Researcher: The target is a metalloregulator ArsR/SmtB family transcription factor from Gammaproteobacteria: MTNKPSLFFKCLSDDTRLQCLMLLCNHESLCVCDLAAAINISQPKVSRHLAQLRSCGLVVDERRGQWVYYALNPLMPGWMSNIIAGLKPVFNKDPGFKQVALRAKCCKKLVDMG

The starting minibinder is: PLPEERKEEVRQQTLEAILEAAADNASDDDDDDDDDGSDAFQSLYWLYTIIANDDELIEALAEAFA

Co-folded model of the target and the binder:
């Protein structure tokens, strides 16, 4: 029962959780460490926000070798994805979110399998 | 294209959903100690103002309320 608009809005009722979601709009997938570094909060806080987004049906997680990645749910109802797409330009104009997005771009780990 | 009467109906339904979400936050135990001072009502009101003023978003929600 994740298709109710009130549940969707409740899931978006936190600024940090919105930033997590908007970062996943800008990238194919991100791990918890990338999100935490970009937003500059602890990994447990990000994990809690991602769990809430997952329970709403907005994100999915996938294990890729030793890493867990999060991405937007490709089966998300179209009206939800349209709302999220409409929010994206509002966030992209915000100076605070611009810094978050820049950090996410720079924080990608290429060789950390050691 | 949606008639103006239908758009107003969807705006009303959106407001009701926003208020329901706000009530759920108030009654739910949102005791995350790591909360950075985020105000759920302020975030929800902000969302409503964006949606109510964008006909494309209103059309998307018309499907959800159908």

Modeller: Every structure and binding outcome here is computed rather than measured.

Researcher: Binder residue D24, in helix 1, lies against target K10. Does the mutation D24N reduce predicted binding?

Modeller: No, predicted binding holds. N24 still meets K10, so the negative charge seems dispensable here. The starting sequence remains the working design.

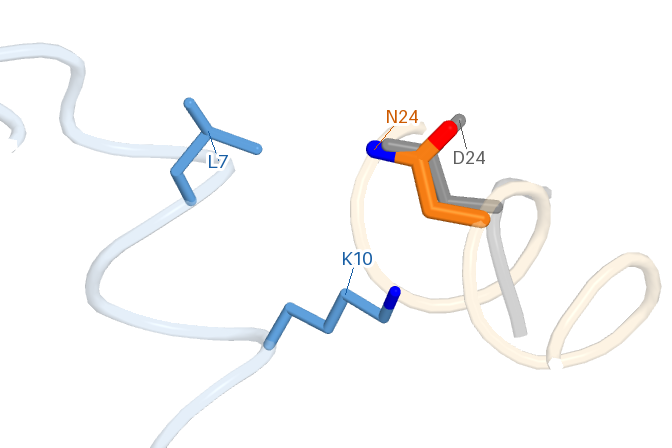
D24N near target L7 and K10, with the old side chain gray, the new one orange and target residues blue. Here and below, any dashes link polar atoms that lie close in one sampled model; some don't hold up in repeat predictions, and the text doesn't count them.

Researcher: Binder I18 touches target F9, L47 touches L12 and L87, L57 touches I83, and L61 touches F9, W79 and I83. Rate I18V, L47A, L57F and L61T together: helps, hurts, or neutral?

Modeller: Hurts badly in the prediction, and the binder cannot be placed reliably. Shrinking I18, L47 and L61 may hollow out the hydrophobic interface, though no mutation can be singled out.

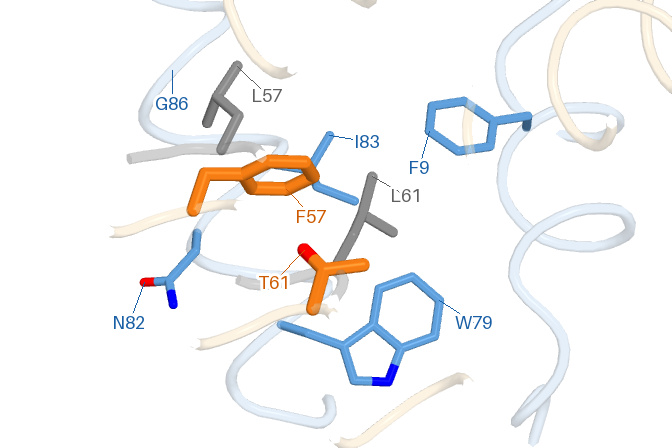
L57F and L61T with target F9, W79, N82, I83 and G86.

Researcher: The binder's loop residue D34 rests against target K45. Does D34A improve predicted binding, or is it a liability?

Modeller: Neither; it's predicted to be neutral. A34 has no lasting contact, while binder S38 gains a hydrogen bond to target D14. The K45 contact appears expendable.

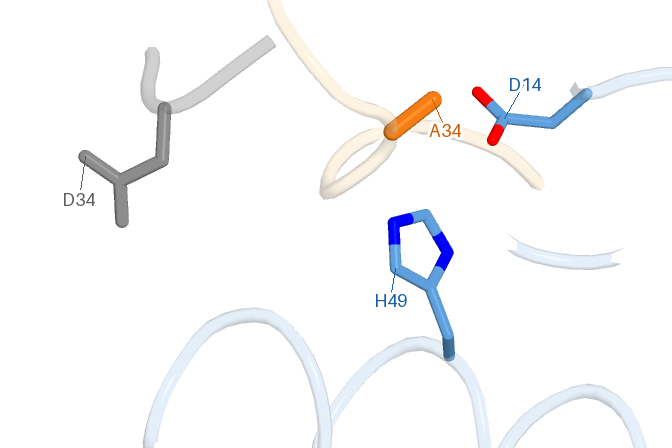
D34A with target D14 and H49, the old binder overlaid on the new pose.

Researcher: Binder A21 meets target F9 and K10, D24 meets K10, D32 grazes R48, and S43 touches S13 and hydrogen-bonds to D15. How does A21G with D24A, D32G and S43K look for binding?

Modeller: Poor; predicted binding deteriorates. K43 forms a salt bridge with D15, but the binder shifts, G21 only skims the target, and binder L44 leaves F9. Glycine may loosen helix 1, and the new charge pair evidently doesn't rescue the combination.

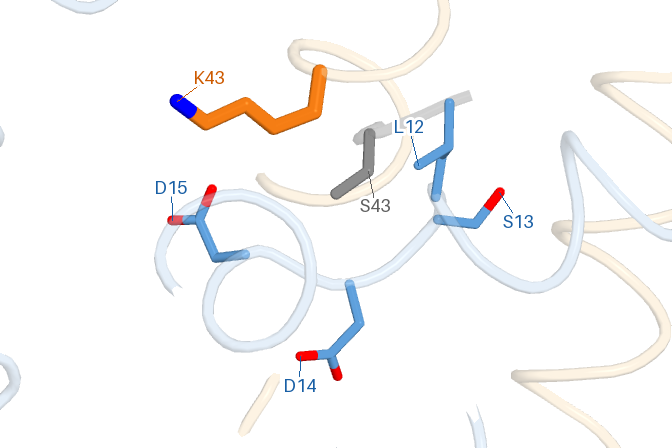
S43K with target L12, S13, D14 and D15.

Researcher: Binder D32 and D36 brush target R48 and T16 respectively, I50 contacts L87 and V90, and L57 contacts I83. Does combining D32T, D36Q, I50E and L57F reduce predicted binding?

Modeller: Yes, it reduces it in the model. F57 additionally reaches G86 and L87, but E50 keeps only V90 and both loop positions disengage. A carboxylate beside hydrophobic residues is a plausible cost.

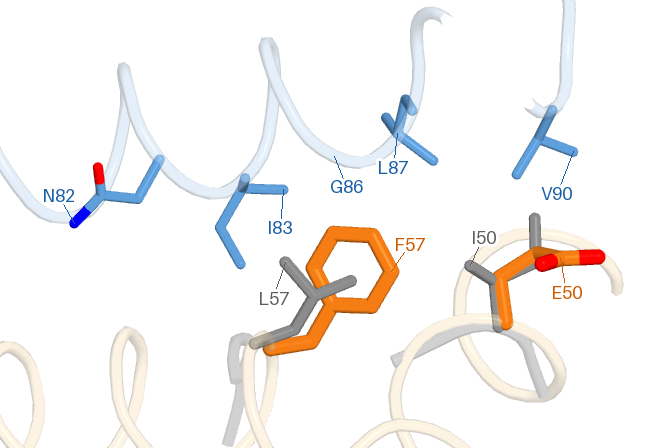
L57F and I50E with target N82, I83, G86, L87 and V90.

Researcher: Binder T14 touches target F9, E20 touches S6, A21 touches F9 and K10, and D36 grazes T16. Rate T14Y, E20Q, A21E and D36N as a set.

Modeller: Hurts, with a large predicted loss. Y14 keeps F9, but E21 loses it and Q20 and N36 make no stable contact. Binder A17 also leaves P5 and S6, suggesting that larger side chains disturb the seating of helix 1.

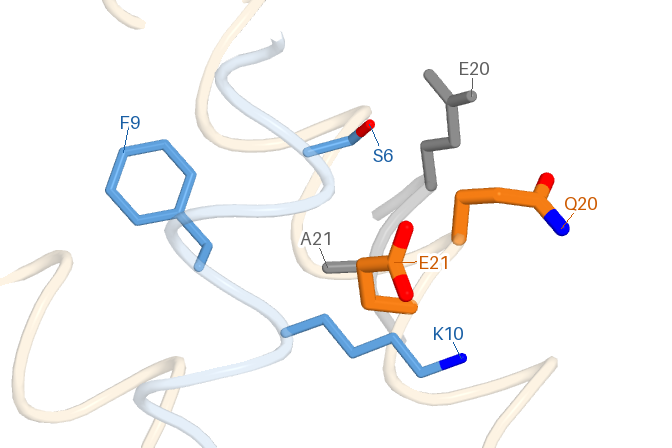
A21E and E20Q with target S6, F9 and K10.

Researcher: Binder A17 sits against target P5, S6 and F9, D36 brushes T16, I50 meets L87 and V90, and A64 meets W79. Is A17V with D36E, I50V and A64L an improvement or a liability?

Modeller: Neither; the prediction is about level. V17 and V50 keep their partners and L64 adds P5, while binder T14, L61 and F65 lose F9, W79 and P5 respectively. Gains and losses may cancel. The working design is still the starting one.

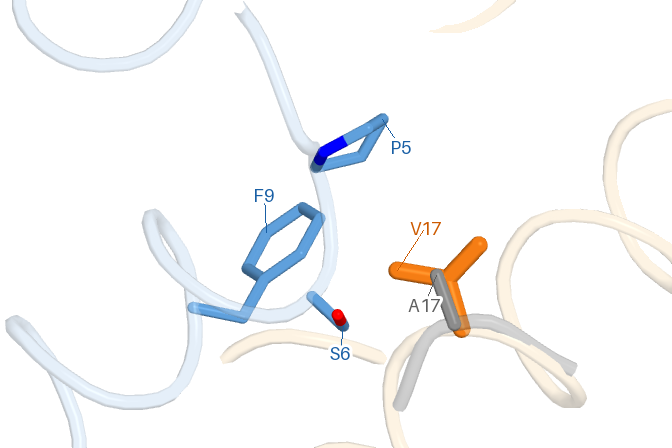
A17V with target P5, S6 and F9.

Researcher: Binder N25, in helix 1, touches target K10 and hydrogen-bonds to S13. How does N25A look?

Modeller: Promising: predicted binding improves, and this becomes the working design. A25 only grazes K10 and S13, so the contacts don't explain the gain. Alanine favors helices more than asparagine does, which may matter more than the hydrogen bond.

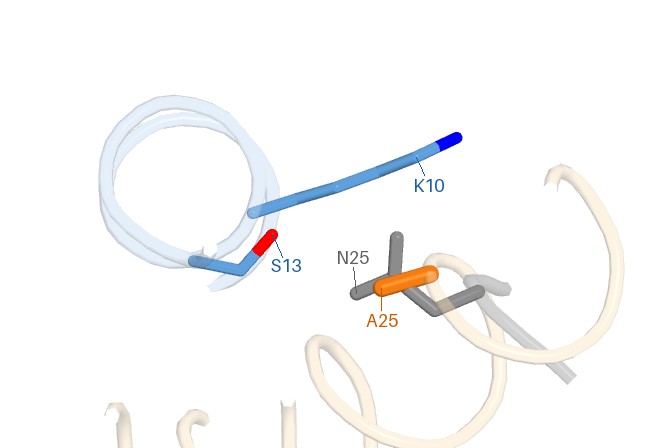
N25A with target K10 and S13.

Researcher: Binder E20 contacts target S6. Does E20W reduce predicted binding?

Modeller: No, it holds in the model. W20 keeps S6 and reaches L7, perhaps too peripheral a contact to matter. The working design keeps E20.

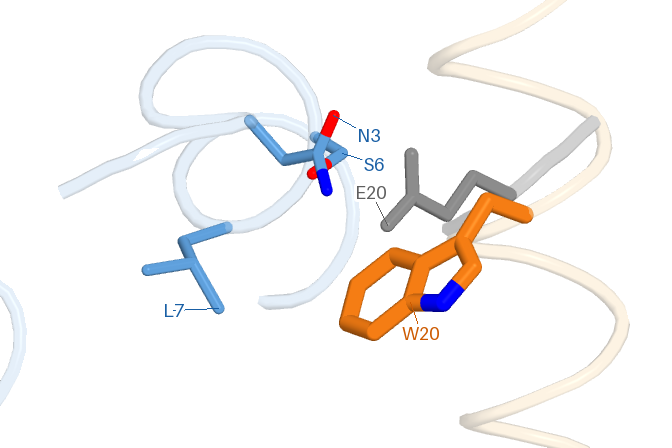
E20W with target N3, S6 and L7.

Researcher: The binder's loop residue D31 has no regular target partner. Rate D31E: helps, hurts, or neutral?

Modeller: Neutral, as predicted binding hardly moves. E31 keeps the charge and likewise finds no partner, so it isn't adopted.

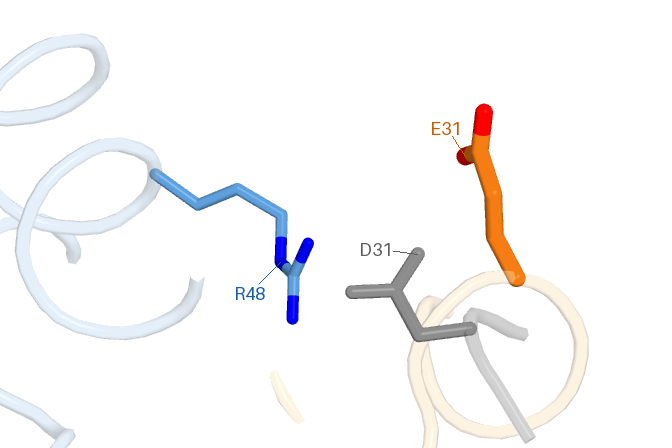
D31E with target R48.

Researcher: Binder E20 touches target S6, L44 touches F9 and S13, and F65 touches P5. Do E20R, L44M and F65I together improve predicted binding, or are they a liability?

Modeller: They're a serious predicted liability. R20 loses S6, M44 loses F9, and I65 scarcely reaches P5, which binder A17 also leaves. Contacts appear with target N82, G86 and D94, but apparently cannot replace the fit around P5 and F9.

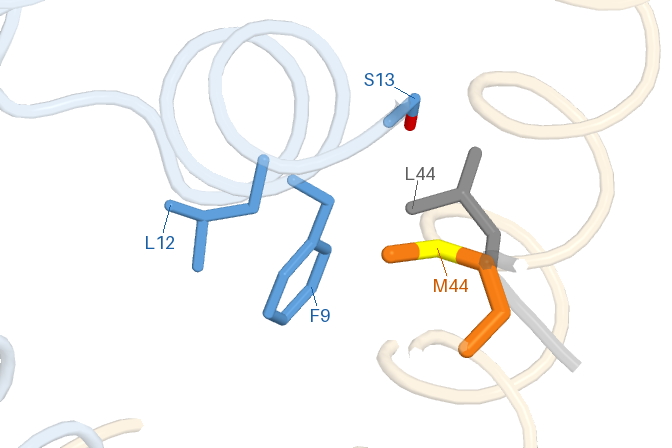
L44M with target F9, L12 and S13.

Researcher: Binder A17 meets target P5, S6 and F9, L47 meets L12 and L87, and L61 meets F9, W79 and I83. How does A17L with L47H and L61F look?

Modeller: Very poor; predicted binding falls sharply, with no dependable placement of the binder. Histidine brings polarity to a greasy patch, and the other mutations may crowd F9. Their separate effects are unknown.

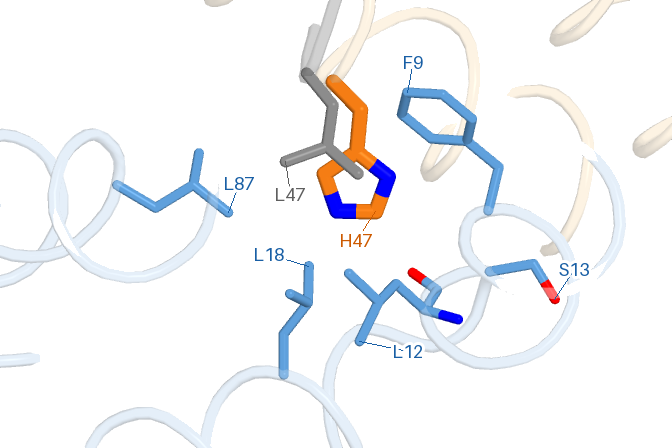
L47H with target F9, L12, S13, L18 and L87.

Researcher: Binder S38 brushes target D15, L44 contacts F9 and S13, and E63 brushes W79. Does the variant with S38E, L44F and E63Q reduce predicted binding?

Modeller: Yes, the predicted drop is large. E38 and Q63 make no lasting contact. F44 keeps its partners and adds K10, while binder D28 loses its salt bridge to that lysine. The ring may intrude there, or target D15 may repel E38.

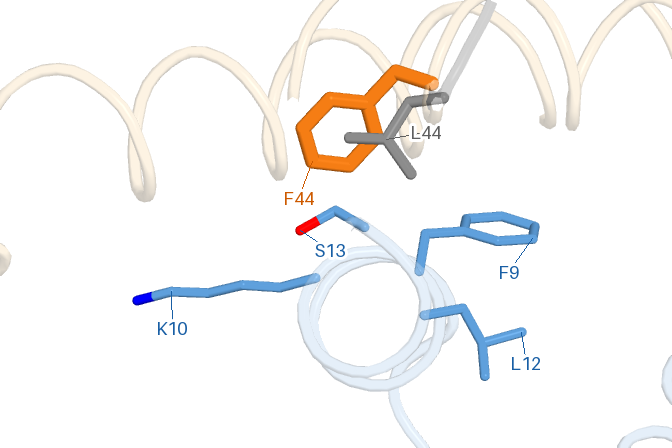
L44F with target F9, K10, L12 and S13.

Researcher: Binder S43 hydrogen-bonds to target D15, W46 touches V90 and F91, I50 touches L87 and V90, and L61 touches F9, W79 and I83. Rate S43N, W46M, I50T and L61M together.

Modeller: Helps, according to the prediction, and all four enter the working design. N43 keeps the D15 bond, adds one to the S13 backbone, and lies against S13 and L18. M61 adds P5, M46 keeps V90 and F91, and T50 retains only L87. The amide's extra bonding and methionine's flexibility could both contribute, but neither is isolated.

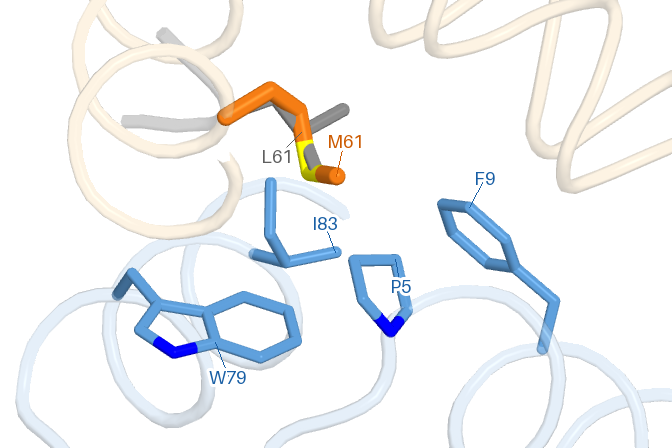
L61M with target P5, F9, W79 and I83.

Researcher: Binder D29 has no stable partner, A40 grazes target S13, and L47 contacts L12 and L87. Are D29L, A40I and L47I an improvement or a liability?

Modeller: They improve predicted binding and join the working design. I47 keeps L12 and L87 and adds F9, while L29 stays unengaged and I40 still just grazes S13. Isoleucine may fit this hydrophobic patch better, though the other mutations could act indirectly.

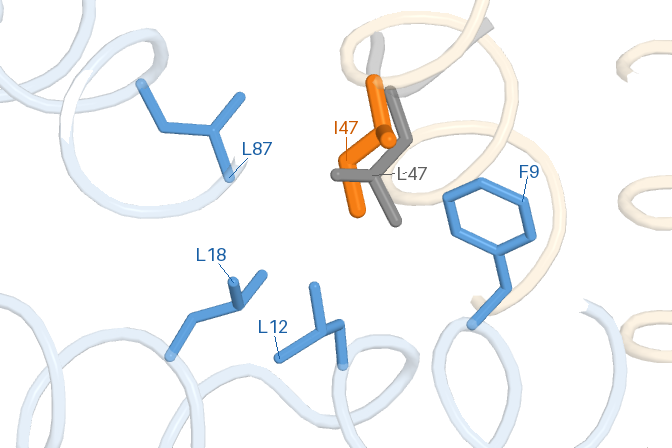
L47I with target F9, L12, L18 and L87.

Researcher: Binder Q42, in helix 2, makes no consistent target contact. How does Q42R look?

Modeller: Unremarkable, with predicted binding essentially unchanged, so Q42 stays. R42 forms a salt bridge with target D15, but water may compete well with that pairing.

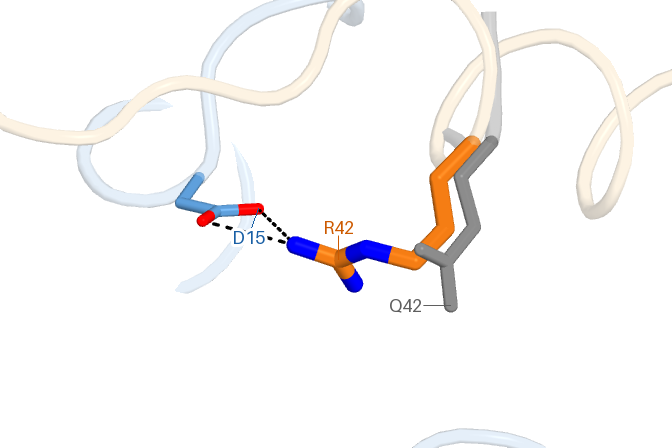
Q42R with target D15.

Researcher: Binder D28 and D34 form salt bridges with target K10 and R48 respectively, and I51 touches F9 and I83. Does D28E with D34E and I51Y reduce predicted binding?

Modeller: Yes, severely in the model. E28 keeps its bridge and E34 switches to K45, but Y51 loses steady contact and binder A60 leaves W79. Tyrosine may be too bulky for the space by F9 and I83, though it isn't tested alone.

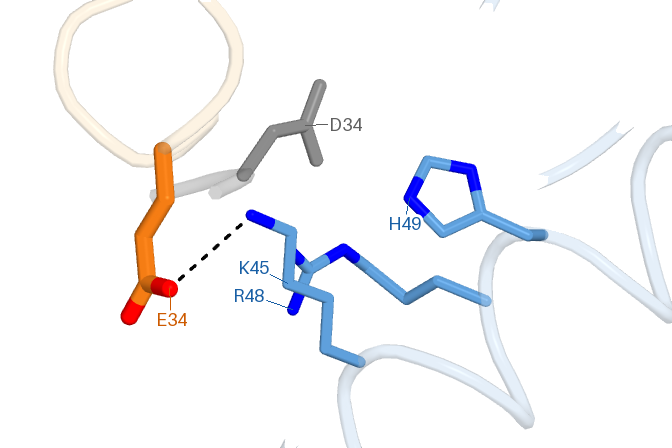
D34E with target K45, R48 and H49.

Researcher: Which design is best overall?

Modeller: The working design carrying N25A, D29L, A40I, S43N, W46M, L47I, I50T and L61M. It is predicted to bind far better than the start, with a confidently modelled interface: PLPEERKEEVRQQTLEAILEAAADAASDLDDDDDDDGSDIFQNLYMIYTTIANDDELIEAMAEAFA

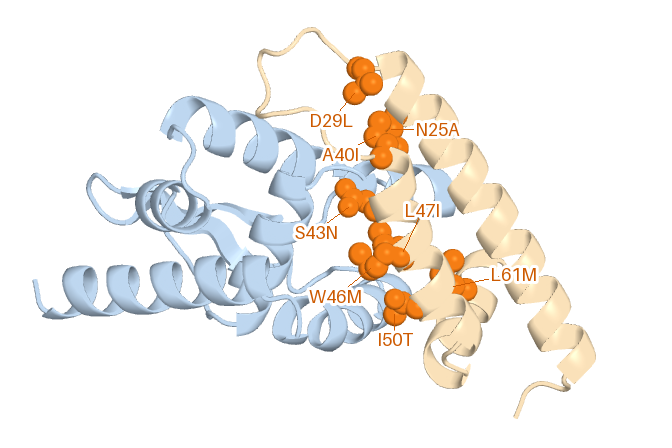
The final complex, with the target pale blue, the binder pale orange and side chains that differ from the start as orange spheres.

Researcher: What does this target want from a binder?

Modeller: The predictions favor a close hydrophobic fit around target F9, extending to P5, L12, W79, I83 and L87. That means small residues at binder positions 17 and 21, and aliphatic ones at 18, 44, 47, 51 and 61, with isoleucine at 47 and methionine at 61 in the best design. Binder M46 covers target V90 and F91, and F65 covers P5.

Around that patch, they favor alanine at binder position 25 and a neutral hydrogen-bonding side chain such as N43 facing target S13 and D15. Binder D28 pairs with target K10, but the charges at binder 24 and 34 look optional, and adding a salt bridge to target D15 brings no predicted gain.

They argue against charge at binder 21 or 50, large rings at 44, 47, 51 or 61, and shrinking several hydrophobic residues at once. Those cautions come from combined mutations, so each is an inference about its position.